Q: A tyrosine on a strand, with charged residues close by, marks this site on a bacterial ABM domain-containing protein. The binder is an antibody Fv, numbered sequentially along each chain.

The target is: MTNRTGAVRLSGFLRCASVEDIQLVETHLPEHLRLTRAEPGCISFDVTQTDDPLIWRVEELFVDRAAFDFHQQRTRASEWFAATSAIPRDYEITAVA

The starting design is: VH: EVQLQQSGAELVKPGASVKLSCTASGFDVLDKIMHWVKQRPEKGLEWIGRIDLLYEQIKYDPKFQDKATITADTSSNTAYLQLSSLTSEDTAVYYCAGGRLFIPAYWGQGTTLTVSS VL: DIQMTQSPASLSASVGETVTITCRASGNIKKNLAWYQQKQGKSPQLLVYNADELADGVPSRFSGSGSGTQYSLKINSLQPEDFGSYYCQHFHNNLLTFGGGTKLEIK

A model of the two together, with the target as the first chain:
Amino acid sequence: MTNRTGAVRLSGFLRCASVEDIQLVETHLPEHLRLTRAEPGCISFDVTQTDDPLIWRVEELFVDRAAFDFHQQRTRASEWFAATSAIPRDYEITAVA
Amino acid sequence: EVQLQQSGAELVKPGASVKLSCTASGFDVLDKIMHWVKQRPEKGLEWIGRIDLLYEQIKYDPKFQDKATITADTSSNTAYLQLSSLTSEDTAVYYCAGGRLFIPAYWGQGTTLTVSS
Amino acid sequence: DIQMTQSPASLSASVGETVTITCRASGNIKKNLAWYQQKQGKSPQLLVYNADELADGVPSRFSGSGSGTQYSLKINSLQPEDFGSYYCQHFHNNLLTFGGGTKLEIK
Repeated sequence: MTNRTGAVRLSGFLRCASVEDIQLVETHLPEHLRLTRAEPGCISFDVTQTDDPLIWRVEELFVDRAAFDFHQQRTRASEWFAATSAIPRDYEITAVA
Repeated sequence: EVQLQQSGAELVKPGASVKLSCTASGFDVLDKIMHWVKQRPEKGLEWIGRIDLLYEQIKYDPKFQDKATITADTSSNTAYLQLSSLTSEDTAVYYCAGGRLFIPAYWGQGTTLTVSS
Repeated sequence: DIQMTQSPASLSASVGETVTITCRASGNIKKNLAWYQQKQGKSPQLLVYNADELADGVPSRFSGSGSGTQYSLKINSLQPEDFGSYYCQHFHNNLLTFGGGTKLEIK
């Protein structure tokens, strides 16, 4: 069993401004979820709409800093990021002790 | 804890430009947002803008769009604030602050900029 | 655009008193409001976020409250180290705005 001292957690909100933003998220999120969850270092990855339809809760957990950095590099090059990059990412990133 | 160290005080002439810096340090610093805030003598706080170091995205208050340029060096966890065409109204203390996208939580010590002939 | 009015602009009080500082918004800001303390010659420090959540290390004599358009910071049993300036801060449309500030002075 792998001990995960140094796991990296990302938690927060994707804050859509319009119905058009919501549509971009709905269109591109399924493939982003599939690819992210297939990453060897991804422990969990959830993006769920809240009671405010514009606000999406984001919860991510990666085995270590290297896994998180890999995910970020892949994300920044993805169709998901190209479509959604203008949507504010109100996140908090912490190392799990 | 996370600490933000800002560059030293600056005395510059009107019409010049200046570049201020803010370096995040400490153990395992993962904060990726850097805000810049202006405070003129005996005045309140004015948000200038922020940079998201993780996504390399920048947002300015419209009042500062033509005055300020925010950049960063992600390899050194350093953000920069460049101010152009300086006037006496730019004389102020400039703070950097890290934290959430909308909540400047951890503040640097401030850099005093004096614009004087 | 949402306007913020912070009041009072200045306030004199004695050690041991309780004071309240108010921020009013021109529209609903959904508790997206923070409070900061700035002592003379020092950097601002976060006291409260999300309207009513205390930041780490902030004494429990500080409390935030409010919803919709009206928000308050209450300081119970003032201590000598509490004198200084206080600012509210909200966000709206991807931008941040600080209130005008309240200078809290010893009476």

How do they meet?

A: Every structure and outcome here comes from computation rather than experiment. That tyrosine, target Y91, lies against VH Y55 of CDR-H2, while VH L54 rests on the helical target residues F68 and Q72. CDR-H3 reaches target R15, P88, D90 and E92, and VL K30 pairs with target D52. This design is the current lead.

Q: What does the substitution VH Q57N do?

A: The candidate is far inferior by the score. In CDR-H2, glutamine hydrogen-bonds to the backbone of target S85; with asparagine, no reliable complex is predicted. The amide sits one carbon closer to the main chain, so it may fall short.

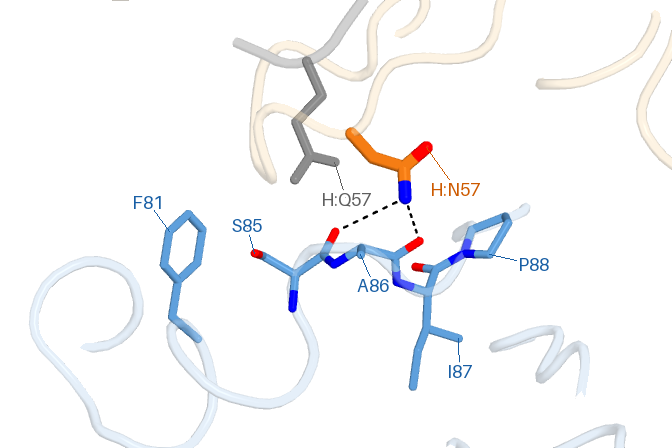
VH Q57N is shown with the old side chain gray, the new one orange, and target residues including F81, S85 and I87 blue. Only one of the repeated predictions is pictured each time, with dashes for its possible hydrogen bonds; the discussion ignores those that don't recur across predictions.

Q: What about VH L30I together with VH F102Q?

A: This candidate is expected to be a stronger binder and becomes the current lead. In CDR-H1, leucine lies against target R65, I93, T94 and A95, whereas isoleucine only grazes R65, R76 and Y91. In CDR-H3, glutamine keeps the packing against target D90 but not R15.

The binder shifts: VH D31 gains a salt bridge to target R65, VH I33 meets target Y91, and VH R50 hydrogen-bonds to the target R89 backbone. These gains may outweigh losing VH R100's salt bridge to target D90 and VH L101's contact with target P88. Neither substitution can take sole credit.

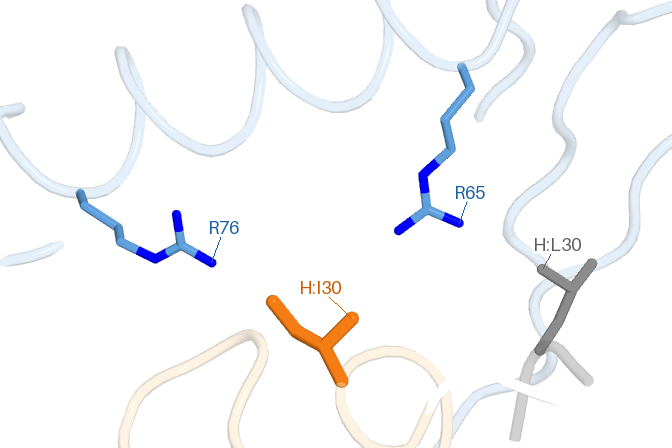
VH L30I appears near target R65 and R76, with the old binder laid onto the new pose.

Q: And VH I30L, with VH Q102 retained?

A: A much weaker binder is expected. Isoleucine's light contacts give way to an uncertain placement of the whole binder. Leucine is accommodated in the starting design, so the preference for isoleucine seems to depend on VH Q102, perhaps through the shifted pose.

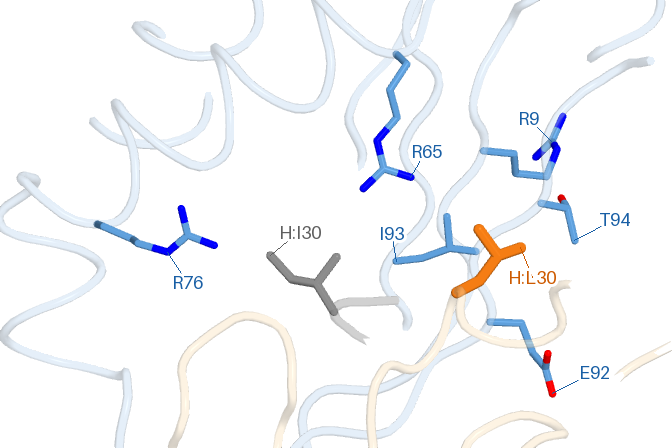
VH I30L is overlaid on the earlier pose near target R65, R76 and I93.

Q: How does VH Y55N fare?

A: By the score, it is far inferior. Tyrosine lies against target R89 and Y91, while the asparagine variant has no dependable pose. A small amide probably cannot replace the ring's broad packing surface.

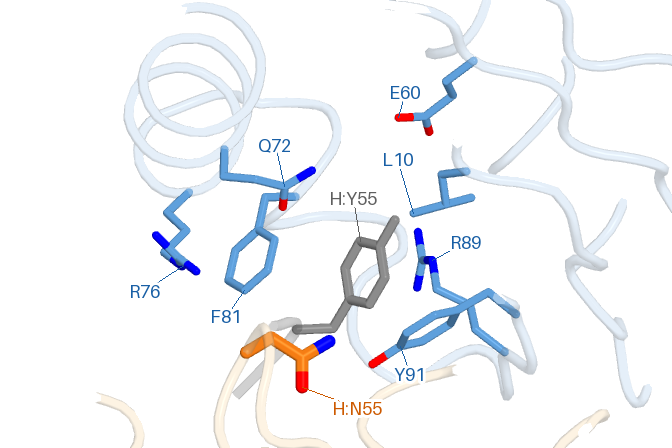
VH Y55N is overlaid on the earlier pose near target F81, R89 and Y91.

Q: What happens with VH K32R plus VH Y55M?

A: The pair is expected to give a much weaker binder. In CDR-H1, lysine has no steady partner, whereas arginine forms a salt bridge with target E92. Methionine retains tyrosine's contacts with target R89 and Y91. Despite further gains, including a VH D31 salt bridge to target R4, VH I33 loses target Y91 and VH R50 loses the target R89 backbone. Those losses may matter more, but the two substitutions cannot be judged separately.

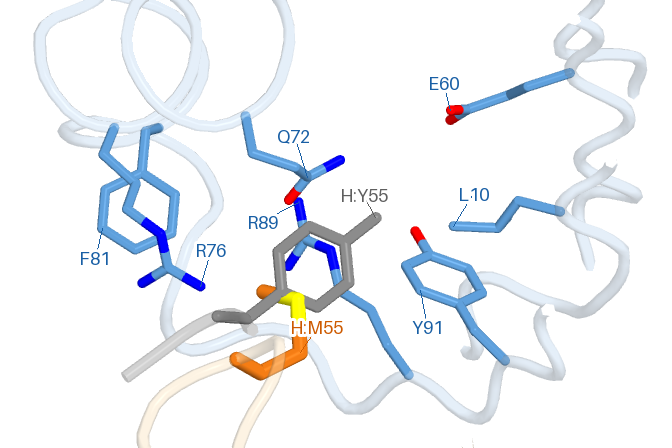
VH Y55M is shown among target residues including F81, R89 and Y91.

Q: What does VH I33W do in CDR-H1?

A: It is far inferior by the score. Isoleucine fits against target D90 and Y91, but tryptophan leaves the complex uncertain. Its double ring is probably too bulky for that space.

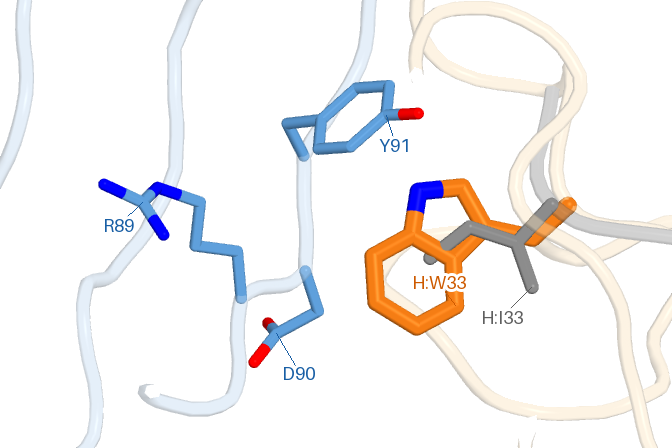
VH I33W is overlaid on the earlier pose beside target R89, D90 and Y91.

Q: And VH D31L?

A: The expectation is a much weaker binder. This CDR-H1 aspartate pairs with target R65 and touches target I93; with leucine, no trustworthy pose emerges. Removing the charge that complements the arginine is a plausible cause.

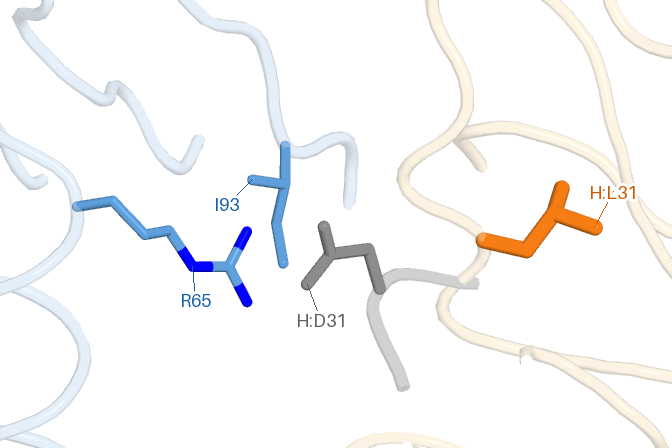
VH D31L is overlaid on the earlier pose beside target R65 and I93.

Q: How does VH D31E compare with the current lead?

A: It too is far inferior by the score. Glutamate keeps the charge, yet the binder cannot be placed reliably. The contacts with target R65 and I93 seem to need aspartate's short reach as well.

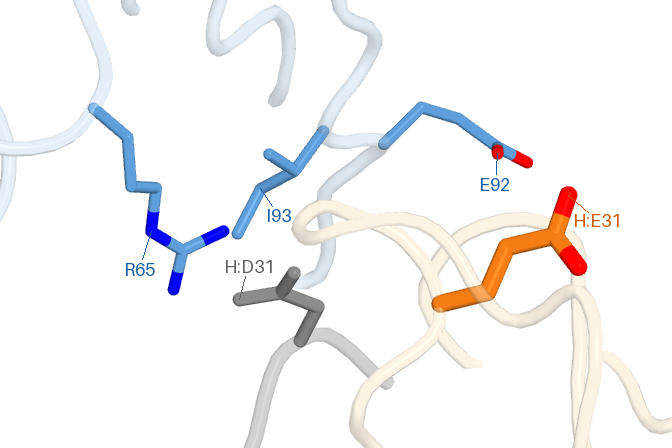
VH D31E is overlaid on the earlier pose near target R65, E92 and I93.

Q: What about VH I58L in CDR-H2?

A: It is superior by the score and joins the current lead. Neither side chain makes steady contact with the target, so the contacts do not explain the gain.

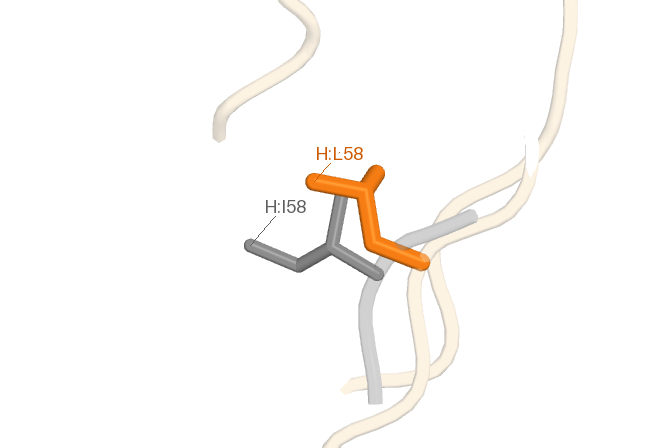
VH I58L is shown with no target residue close enough to draw.

Q: What follows from VH Q102K?

A: This candidate is expected to be a much weaker binder. In the current lead, glutamine hydrogen-bonds to target R15 and rests against target D90. Lysine yields no reliable arrangement. It could in principle pair with the aspartate, but repulsion from the arginine may dominate.

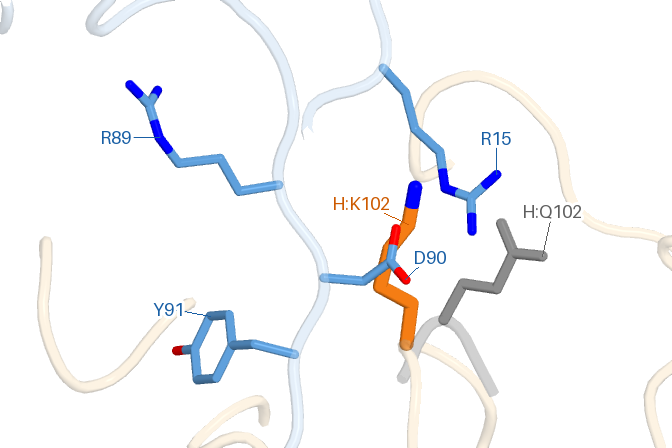
VH Q102K is overlaid on the earlier pose near target R15 and D90.

Q: And VH I33A?

A: It is about level by the score, so the current lead keeps isoleucine. Alanine gives up the packing against target D90 and Y91, and VH R50 loses its bond to the target R89 backbone. Meanwhile VH E56 reaches target R76, and VH R100 bonds to the target D90 backbone while nearing the like-charged target R15. The changes may roughly cancel.

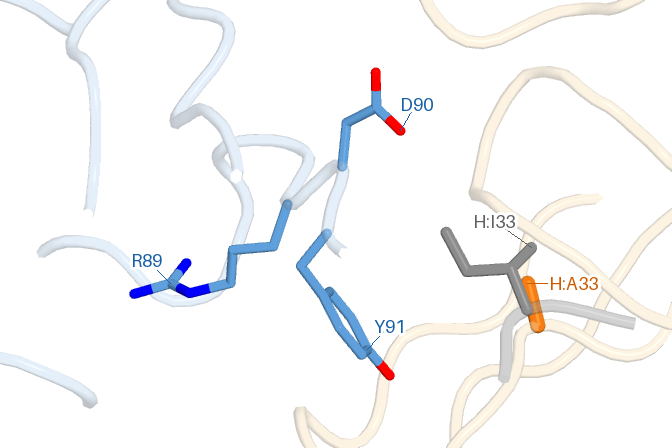
VH I33A is shown beside target R89, D90 and Y91.

Q: What does VH L101K do in CDR-H3?

A: By the score, the candidate is far inferior. Leucine covers target D90 and Y91, whereas lysine forms a salt bridge with target E92. The binder moves, gaining hydrogen bonds to the target but losing the salt bridge between VH D31 and target R65. The new polar contacts apparently do not repay the disrupted fit.

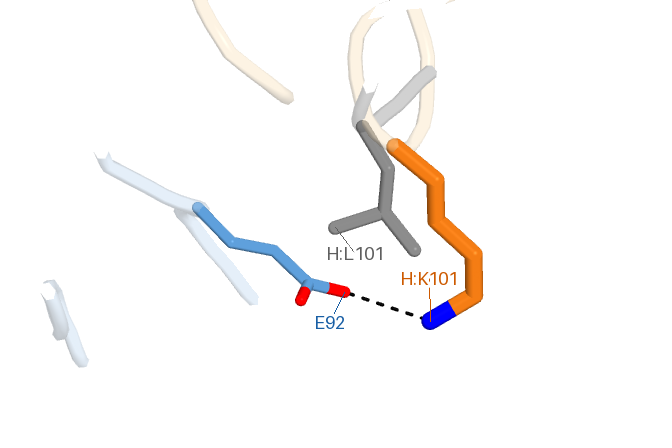
VH L101K appears beside target E92, with the old binder laid onto the new pose.

Q: How does VL N93G fare?

A: A stronger binder is expected, and it becomes the current lead. In CDR-L3, asparagine has no steady target contact, and glycine only brushes target R15 and P88. Removing the side chain may let the loop bend or approach more easily, though such faint contacts are thin evidence.

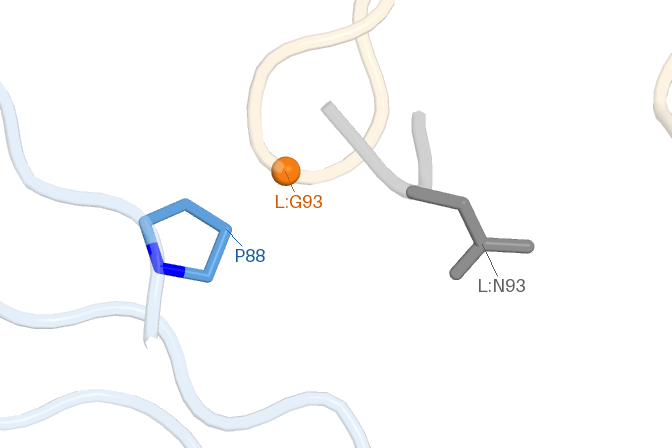
VL N93G is shown near target P88.

Q: What about VH R100K?

A: It is essentially unchanged by the score, and arginine stays. Both CDR-H3 side chains merely skim target E92, so exchanging one positive group for another seems to matter little in this pose.

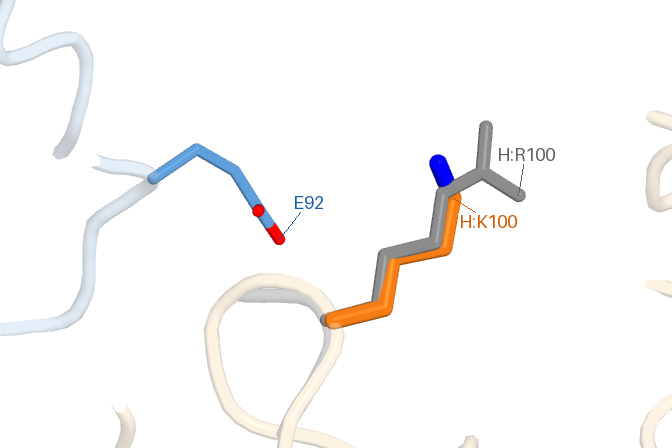
VH R100K is shown near target E92.

Q: And VH L101S?

A: It is expected to be a much weaker binder. Serine trades leucine's packing against target D90 and Y91 for hydrogen bonds to D90 and the R89 backbone. VH R100 gains a salt bridge to target D90, but VH I33 loses that residue and VH R50 loses its backbone bond to target R89. Together with the lysine result, this suggests that the position needs nonpolar bulk, even among charged neighbours.

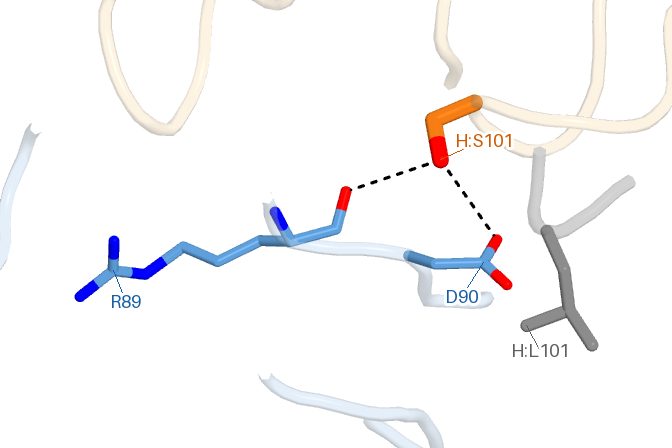
VH L101S appears beside target R89 and D90, with the old binder laid onto the new pose.

Q: What happens with VH I33P?

A: The candidate is superior by the score and becomes the current lead. Proline keeps isoleucine's contact with target Y91 but not D90. VH E56 now meets target R76, VH R100 pairs with target D90, and VH L101 exchanges target Y91 for P88. VH R50's bond to target R89 and VH Q102's packing against target D90 disappear. Proline may offer contact that alanine lacks without tryptophan's bulk, and its ring may steady the loop.

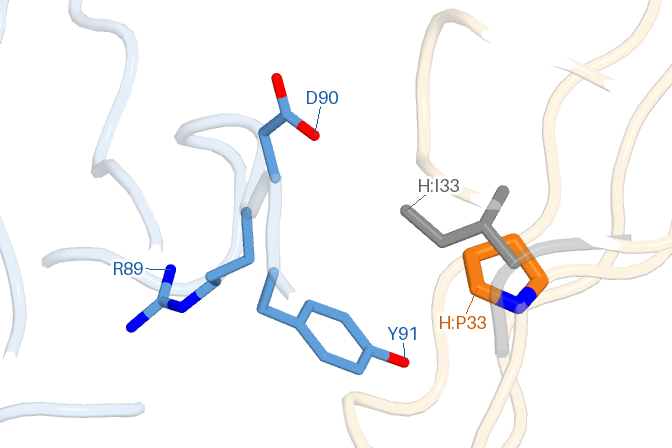
VH I33P is shown beside target R89, D90 and Y91.

Q: What about VH L54K with VH Y55E?

A: A much weaker binder is expected, so neither is kept. Leucine lies against target F68, Q72 and Y91, with its backbone bonded to target R76, while tyrosine covers target F81, R89 and Y91. The charged pair gives no dependable complex. Burying charges against this aromatic patch is probably costly, although each substitution's share is unknown.

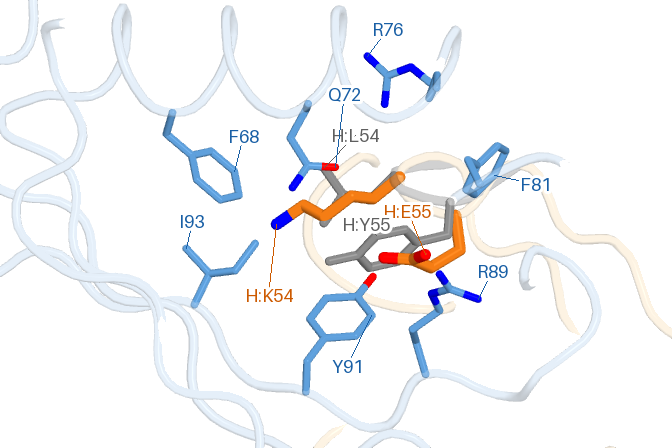
VH L54K and Y55E are overlaid on the earlier pose near target F68, Q72, F81 and Y91.

Q: Which design comes out best overall?

A: The one carrying VH L30I, I33P, I58L and F102Q with VL N93G. It is far superior to the start by the score, and its interface is predicted with confidence.

Its sequence is: VH: EVQLQQSGAELVKPGASVKLSCTASGFDVIDKPMHWVKQRPEKGLEWIGRIDLLYEQLKYDPKFQDKATITADTSSNTAYLQLSSLTSEDTAVYYCAGGRLQIPAYWGQGTTLTVSS VL: DIQMTQSPASLSASVGETVTITCRASGNIKKNLAWYQQKQGKSPQLLVYNADELADGVPSRFSGSGSGTQYSLKINSLQPEDFGSYYCQHFHGNLLTFGGGTKLEIK

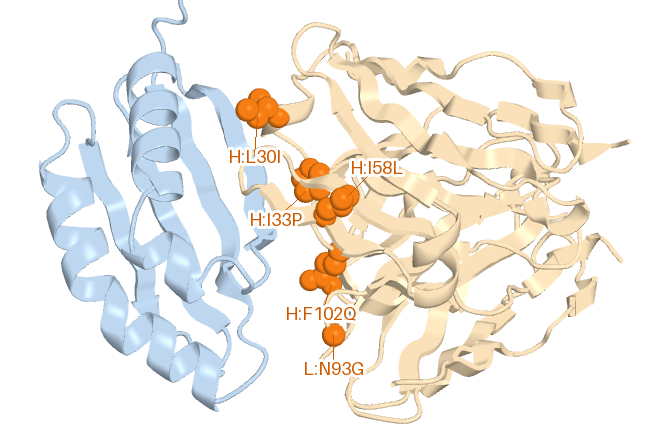
The whole final complex shows the target in pale blue, the binder in pale orange, and side chains that differ from the start as orange spheres.

Q: What does this target want from a binder?

A: The predictions favor close packing around target Y91, supplied by VH P33, L54 and Y55, with a hydrogen bond from VH D52. That means a compact residue at VH 33, and probably nonpolar and aromatic ones at VH 54 and 55, facing target F68 and F81. They also favor leucine at VH 101, along target P88, R89 and D90.

Around that core, they favor polar groups of suitable length: aspartate at VH 31 for target R65, glutamine at VH 57 for the target S85 and I87 backbone, and glutamine at VH 102 for target D90, accompanied by VH I30. Modelled salt bridges also join VH E56, VH R100 and VL K30 to target R76, D90 and D52, respectively. VH L58 and VL G93 help with little or no direct contact.

The predictions argue against great bulk at VH 33, paired charges at VH 54 and 55, a small amide at VH 55, polar replacements at VH 101 and lysine at VH 102. At VH 31 and 57, they disfavor even a one-carbon change in reach.